Interviewer: This site mixes oily side chains with charged ones, so a binder has to cover the former without stranding the latter away from water. The target is the proteasome lid subunit RPN8/RPN11 from Sphingomonadales.

Its sequence is: MDIEVARQVVETIQREASLAYPHEACGMLLGEGSRIATALPTVNFHPNPEAHFEIDPQALIDAHRAARQGGPQVVGYYHSHPVGTAEPSQTDQAMASGDGRVWAILADGEIRFWQDNPSGFEALSHELVVD

The starting nanobody is: QVQLVETGGGLVQPGGSLRLSCAASGFTFSDNKIGWARQVPGKGLEWVSYIATDGTTKYQSSVKGRFTISRDNAKSTVYLQMNSLKPEDTAVYYCARMGPVYIEFGDDDDDDYWGQGTQVTVSS

Backbone model:
């Protein structure tokens, strides 16, 4: 088991992906260390949201500022694939910074977790927890 | 490793103009979206603008039509031309490397995540 994920995180991502369809839903994963406690939905700022995502720049700024002020840490990000699988696309791979953060990807109701390593994305196992 | 150095700030009267520069190093500049944010006194950090690798630009509504972002990939530099400046534009301006999931500001030249920035003061 690589990470712990609060049940409400999965529920939030599933709900937001359903509401955004056929657009990609996106947002941040908040928590501490290897524990994901909250999914924070954001506007998809990309001009072509059916095939791409971009987290709202202001939302990124606000979340990282809150983390520095003692709030929850930004441990990763999520987005949905309206078409395809719960795996990083070639676009996702090209745009990742390799910073070790977690990407949650939802497709067709399935959520998978990936670590964004300098060598590429690696699948993570997870345990759902009640929090 | 990422370094972003802002220059060009100063004191200007309302209605005036300034041009900010951001010199970048430590990454492949032409492959990255670059943008500007500002720290308004007594407020949080506010996103201002970005320019994508294909030249597409976006602006916060309060600066659209007055500010123009541009890039020179040969010099690894981003510019922010600020026209029709208002007192509300008074802030420390920071440039950042931007991705779909991240915003990276300059290096750790102090204990602040954003870097040193460049001060713009619009005052009569």
């Amino acid at each position: 088991m690589d990470i712990e994920v609060a049940r409400q995180v999965v529920e939030t991502i599933q709900r937001e992906a359903s509401l955004a369809y056929p657009h990609e839903a996106c947002g941040m994963l908040l928590g501490e260390g290897s524990r994901i406690a909250t999914a924070l939905p954001t506007v998809n700022f990309h001009p072509n949201p059916e095939a791409h995502f971009e987290i709202d720049p202001q939302a990124l700024i606000d979340a990282h500022r809150a983390a520095r002020q003692g709030g929850p840490q930004v441990v990763g990000y999520y987005h949905s694939h309206p078409v395809g699988t719960a795996e990083p696309s070639q676009t996702d791979q090209a745009m990742a910074s390799g910073d070790g953060r977690v990407w949650a990807i939802l497709a067709d109701g399935e959520i998978r977790f990936w670590q964004d390593n300098p060598s590429g994305f690696e699948a993570l196992s997870h345990e759902l927890v009640v929090d | 490793q990422v370094q972003l150095v802002e220059t060009g700030g100063g004191l200007v009267q309302p209605g005036g103009s300034l041009r900010l520069s951001c010199a970048a190093s430590g990454f492949t500049f032409s492959d990255n979206k670059i943008g500007w944010a500002r720290q308004v006194p007594g407020k949080g950090l506010e996103w201002v603008s970005y320019i994508a690798t294909d030249g597409t630009t976006k602006y916060q509504s309060s600066v659209k039509g007055r500010f123009t972002i541009s890039r020179d990939n040969a010099k690894s530099t981003v510019y922010l031309q600020m026209n029709s400046l208002k007192p509300e534009d008074t802030a420390v301006y920071y440039c950042a490397r931007m991705g779909p999931v991240y915003i990276e500001f300059g290096d750790d030249d102090d204990d602040d995540y954003w870097g040193q920035g460049t001060q713009v003061t619009v005052s009569s």

How do they meet?

Designer: The structures are modelled, and every verdict on binding comes from computation, not measurement. Numbering is sequential along each chain, with no antibody scheme. The binder's Lys33 and Tyr50 engage target Glu54, while its framework lies against target Phe45 and the helix running from Pro57. In the binder's CDR3 loop, Val101 sits among the target's Phe53, Ile55, Tyr77 and Trp103, and Ile103 rests on that helix.

Interviewer: Does the variant with phenylalanine in place of Met98 and glycine in place of Asp112 bind less or more avidly?

Designer: More avidly, by prediction, and it becomes the template, the design that later changes build on. Neither old CDR3 residue has a steady contact. Phe98 now leans on target Pro57 and Gly112 grazes target Arg68, though the binder's Tyr113 and Trp114 lose their packing. Neither change can be credited alone.

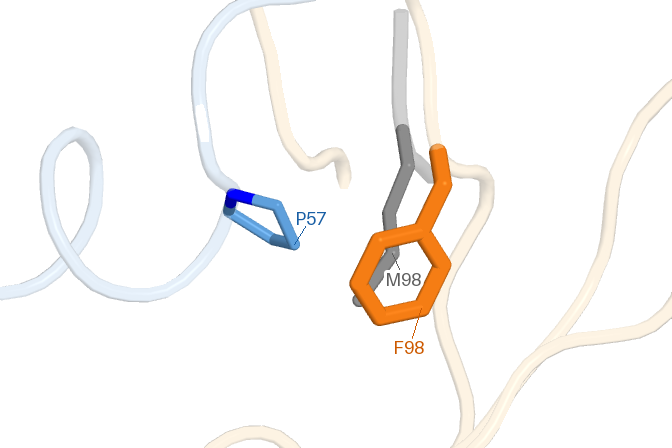
Phenylalanine in place of Met98 beside target Pro57, with the old side chain gray, the new orange and the target blue. Dashes in these pictures mark polar contacts in a single prediction; the description keeps to bonds found in a majority of the models.

Interviewer: Do alanine in place of Gly99 and threonine in place of Gly112 leave binding better or worse?

Designer: Neither; predicted binding is about equal, so the template stays. Position 99 trades a faint touch on target Glu54 for one on Leu60. Thr112 loses the graze on target Arg68, where the binder's Tyr113 packs again.

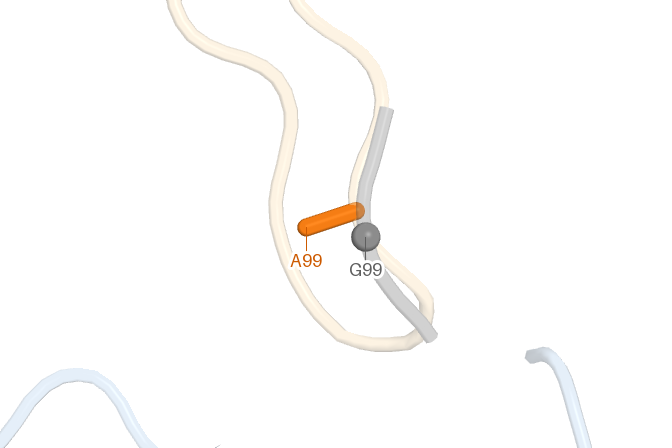
Alanine in place of Gly99, with no target residue near enough to draw.

Interviewer: What's the verdict on valine in place of Phe98 with phenylalanine in place of Tyr113?

Designer: Unfavourable, with far weaker predicted binding. Val98 leaves target Pro57 and only brushes Glu54, although Phe113 gains packing and a backbone hydrogen bond with target Arg68. A short, branched residue may support the loop poorly, but the lost tyrosine hydroxyl could also matter.

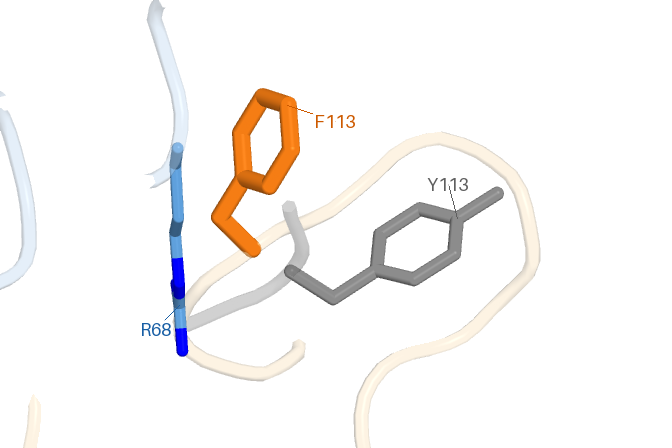
Phenylalanine in place of Tyr113 near target Arg68, with the old binder laid onto the new pose.

Interviewer: Would you expect tyrosine in place of Phe98 to destabilise the complex?

Designer: No, predicted stability stays about the same. Either ring covers target Pro57, and the hydroxyl appears to add little. The template keeps phenylalanine.

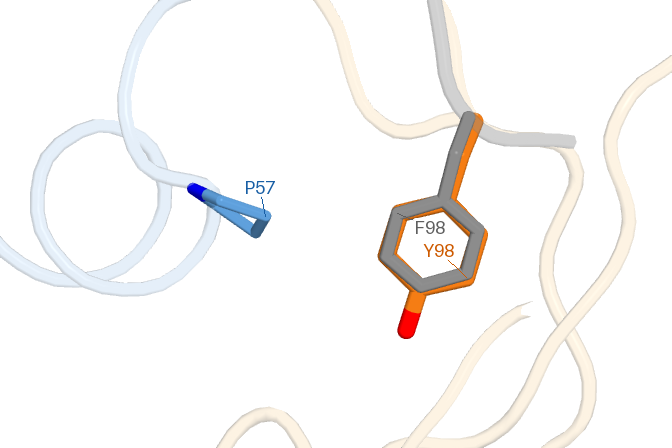
Tyrosine in place of Phe98 beside target Pro57.

Interviewer: What is the impact of phenylalanine in place of Asp111?

Designer: Computed binding strength increases greatly, making this the template. The aspartate has no steady partner, whereas the ring lies on Ile61 and His64 of the target helix, probably shielding nonpolar surface from water. The binder's neighbouring Asp110 also settles against His64 and forms a salt bridge with target Arg101.

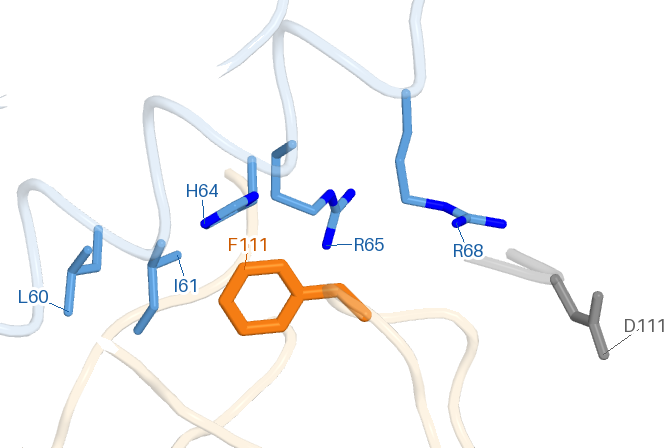
Phenylalanine in place of Asp111 near target Ile61 and His64, with the old binder laid onto the new pose.

Interviewer: With aspartate in place of both Phe111 and Gly112, does it bind less or more avidly?

Designer: Less avidly, in the model. Asp112 gains a salt bridge to target Arg68, but the ring's packing and the binder's Asp110 contacts disappear. The new charge pair apparently cannot make up for them.

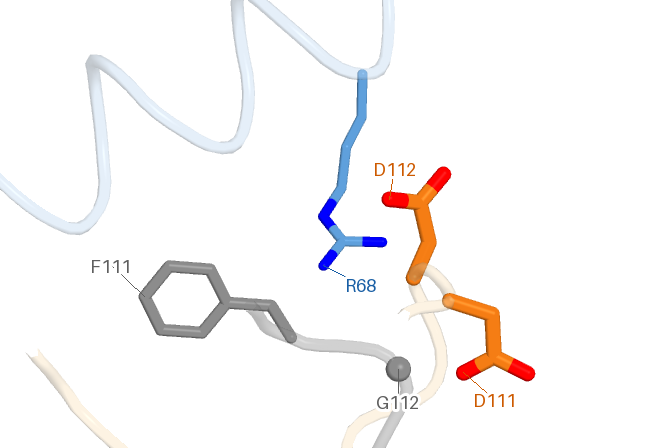
Aspartate in place of Phe111 and Gly112 near target Arg68, with the old binder laid onto the new pose.

Interviewer: Is binding better or worse with phenylalanine in place of Val101 and aspartate in place of Phe111?

Designer: Worse, as predicted for the pair. Phe101 keeps valine's aromatic neighbours and reaches target Ile55 and Met95, but the binder's Pro100 loses its backbone hydrogen bond to Ile55. Binder positions 110 and 111 again lose their contacts, so this trial cannot judge Phe101 separately.

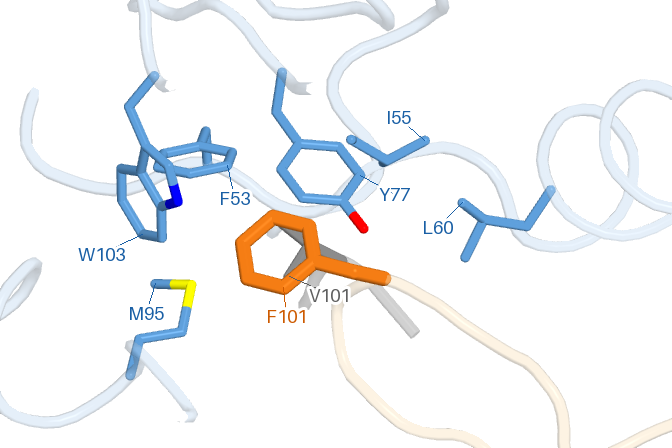
Phenylalanine in place of Val101 among target Phe53, Ile55, Tyr77, Met95 and Trp103.

Interviewer: What's the verdict on valine in place of Lys58 and tyrosine in place of Phe111?

Designer: Unfavourable, with weaker modelled binding. In CDR2, Lys58 lies along target Phe45 and hydrogen bonds to its backbone, while valine hardly reaches it. Tyr111 keeps target His64 and adds a backbone hydrogen bond to Arg65, but gives up Ile61. Either loss could be responsible.

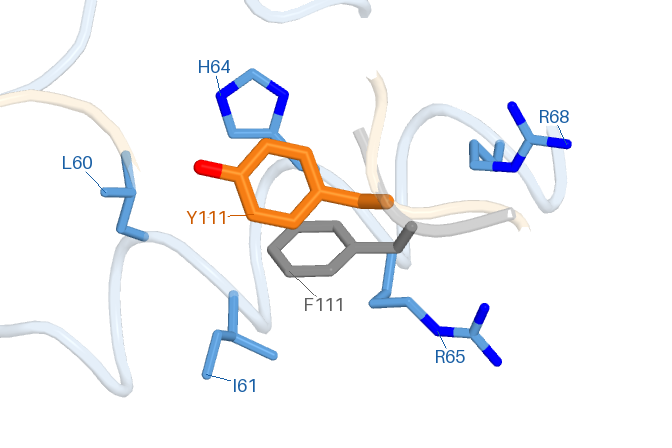
Tyrosine in place of Phe111 near target Ile61, His64 and Arg65.

Interviewer: Would alanine in place of Pro100 destabilise the complex?

Designer: No, expected stability is about the same, and the template stays. Both residues touch target Met95 and pair backbone to backbone with Ile55, so the proline ring seems dispensable.

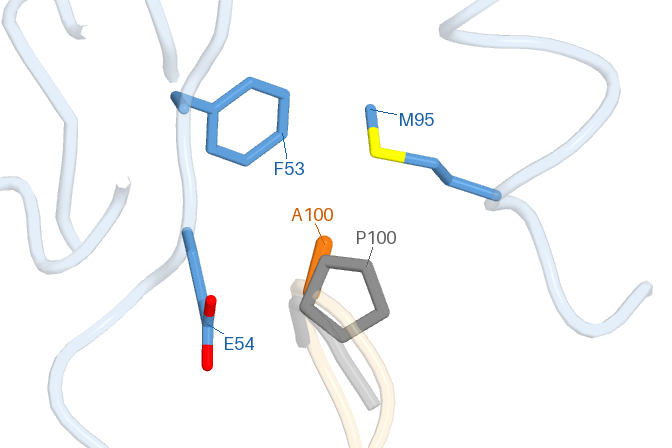
Alanine in place of Pro100 near target Phe53, Glu54 and Met95.

Interviewer: How does leucine in place of Ile103 affect binding strength?

Designer: Predicted strength falls sharply. Both isomers contact target Pro57, Leu60 and Ile61, and although the binder's Asp110 slips off target His64, the contacts don't explain so large a drop. The position of the side chain's branch may matter to the fit.

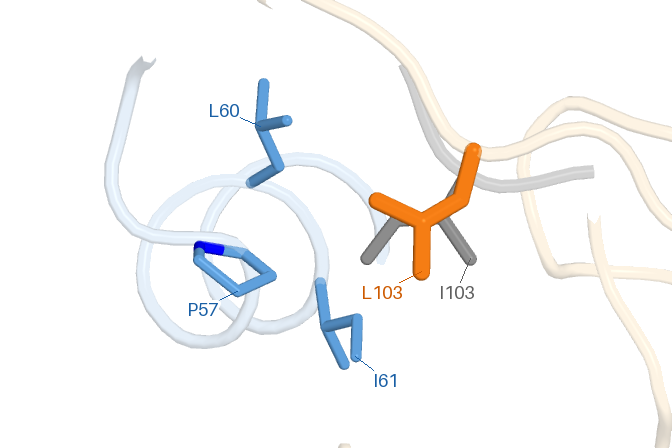
Leucine in place of Ile103 beside target Pro57, Leu60 and Ile61.

Interviewer: Does alanine in place of Pro100, with tyrosine in place of Glu104, make it bind less or more avidly?

Designer: More avidly, by prediction, and both changes enter the template. Ala100 preserves proline's contacts, while Tyr104 hydrogen bonds to target Ser97, where glutamate holds nothing steadily. Since the alanine alone is neutral, the tyrosine probably supplies the gain.

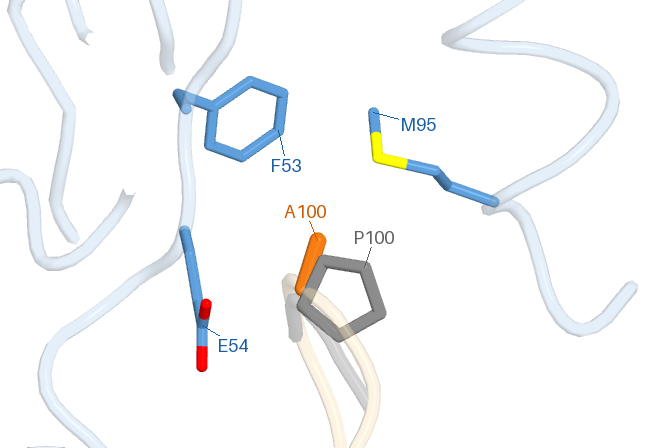
Alanine in place of Pro100, with target Phe53, Glu54 and Met95.

Interviewer: Do arginine in place of Gly99 and tyrosine in place of Ile103 leave binding better or worse?

Designer: Far worse in the model, and the pose shifts. Tyr103 abandons the target helix for Phe53, Thr91, Asp92 and Met95, and Arg99 merely skims target Ser97. The binder's Ala100 and Val101 lose their backbone hydrogen bonds, suggesting that added bulk at one or both positions unseats the loop.

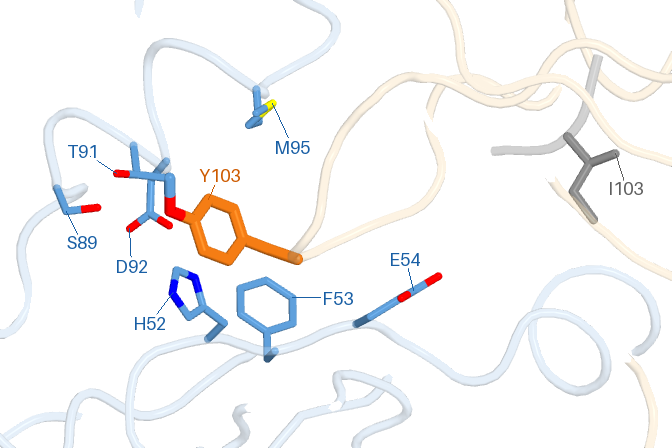
Tyrosine in place of Ile103 near target Phe53, Thr91, Asp92 and Met95, with the old binder laid onto the new pose.

Interviewer: What's the verdict on histidine in place of Phe98?

Designer: Neutral. Predicted binding is about unchanged, and Phe98 stays. Histidine has no steady hold on target Pro57, so that contact seems inessential. Rearrangement may compensate: the binder's Asp109 takes over target His64 and Arg101, while its Asp110 pairs with target Arg68.

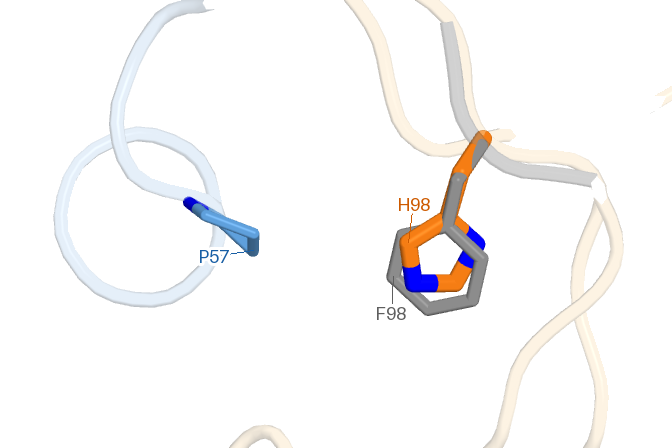
Histidine in place of Phe98 near target Pro57.

Interviewer: Would you expect arginine in place of Phe111 to destabilise the complex?

Designer: Yes, it is predicted to be less stable. In this template the ring covers target Leu60, Ile61 and His64, whereas arginine only brushes Arg68. A positive charge probably suits an oily patch bordered by arginines poorly.

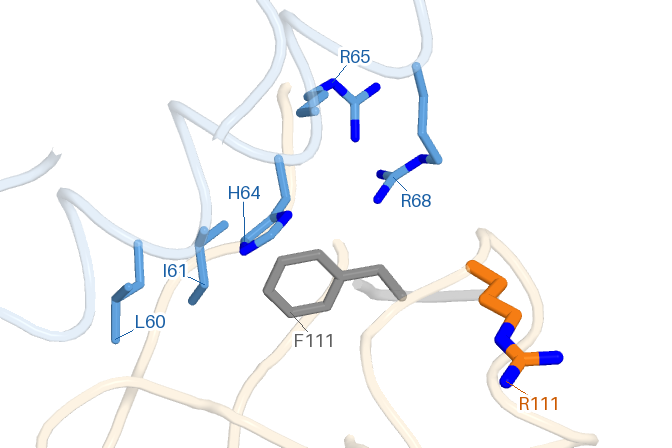
Arginine in place of Phe111 near target Leu60, Ile61, His64 and Arg68.

Interviewer: What is the impact of arginine in place of Tyr50 and leucine in place of Tyr102?

Designer: Computed binding strength decreases greatly. In CDR2, Arg50 forms a salt bridge with target Glu54, but forfeits tyrosine's packing against Phe45 and Glu54. Leu102 only grazes target Leu60 and Ser97, where the ring rests on Ser97. Losing either broad aromatic face could be costly.

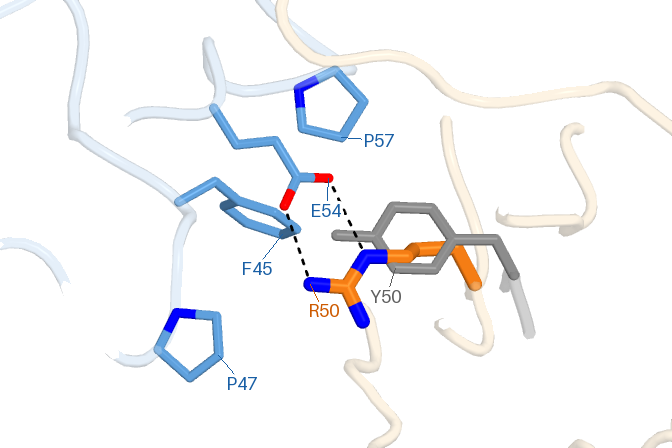
Arginine in place of Tyr50 near target Phe45, Pro47, Glu54 and Pro57.

Interviewer: With threonine in place of Ile103 and aspartate in place of Gly112, does it bind less or more avidly?

Designer: Far less avidly, by prediction. Thr103 loses target Pro57 and scarcely reaches Leu60 and Ile61, Asp112 finds no steady partner, and the binder's Tyr104 and Asp110 lose their contacts. A smaller, polar residue on that oily surface is a plausible cause, though the trial doesn't isolate it.

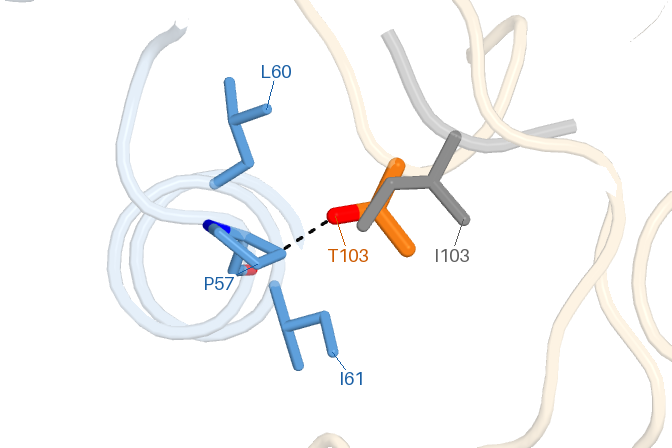
Threonine in place of Ile103 beside target Pro57, Leu60 and Ile61.

Interviewer: Which design comes out best?

Designer: The template carrying Phe98, Ala100, Tyr104, Phe111 and Gly112. It is predicted to bind far better than the start, with a confidently modelled interface.

Its sequence is: QVQLVETGGGLVQPGGSLRLSCAASGFTFSDNKIGWARQVPGKGLEWVSYIATDGTTKYQSSVKGRFTISRDNAKSTVYLQMNSLKPEDTAVYYCARFGAVYIYFGDDDDFGYWGQGTQVTVSS

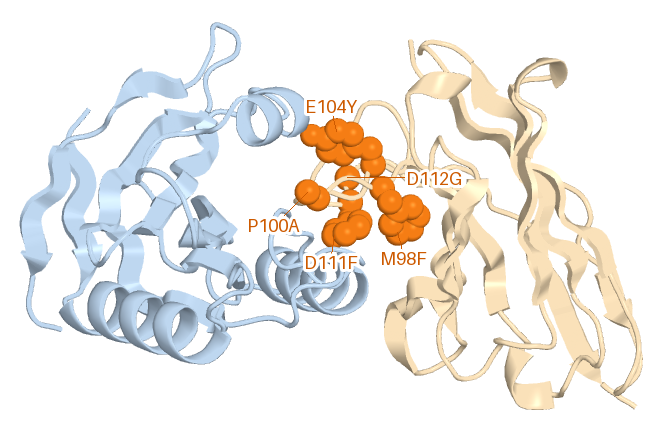
The whole complex, with the target pale blue, the binder pale orange and side chains that differ from the start as orange spheres.

Interviewer: What does this target want from a binder?

Designer: The predictions favour well-fitted nonpolar cover for the target helix from Pro57 to His64, most clearly isoleucine at binder position 103 and phenylalanine at 111. They also favour tyrosine at 104, reaching target Ser97. Position 98 accepts phenylalanine, tyrosine or histidine, and 100 accepts proline or alanine, both preserving the backbone bond to target Ile55. The binder's Tyr50, Lys58, Val101 and Tyr102 seem worth keeping, though that evidence comes from paired changes. Its Lys33, Leu45 and Trp47 make contacts but are untested.

The predictions discourage charge at 111, any of the tried replacements at 103, even leucine, and giving up aromatic packing for a salt bridge.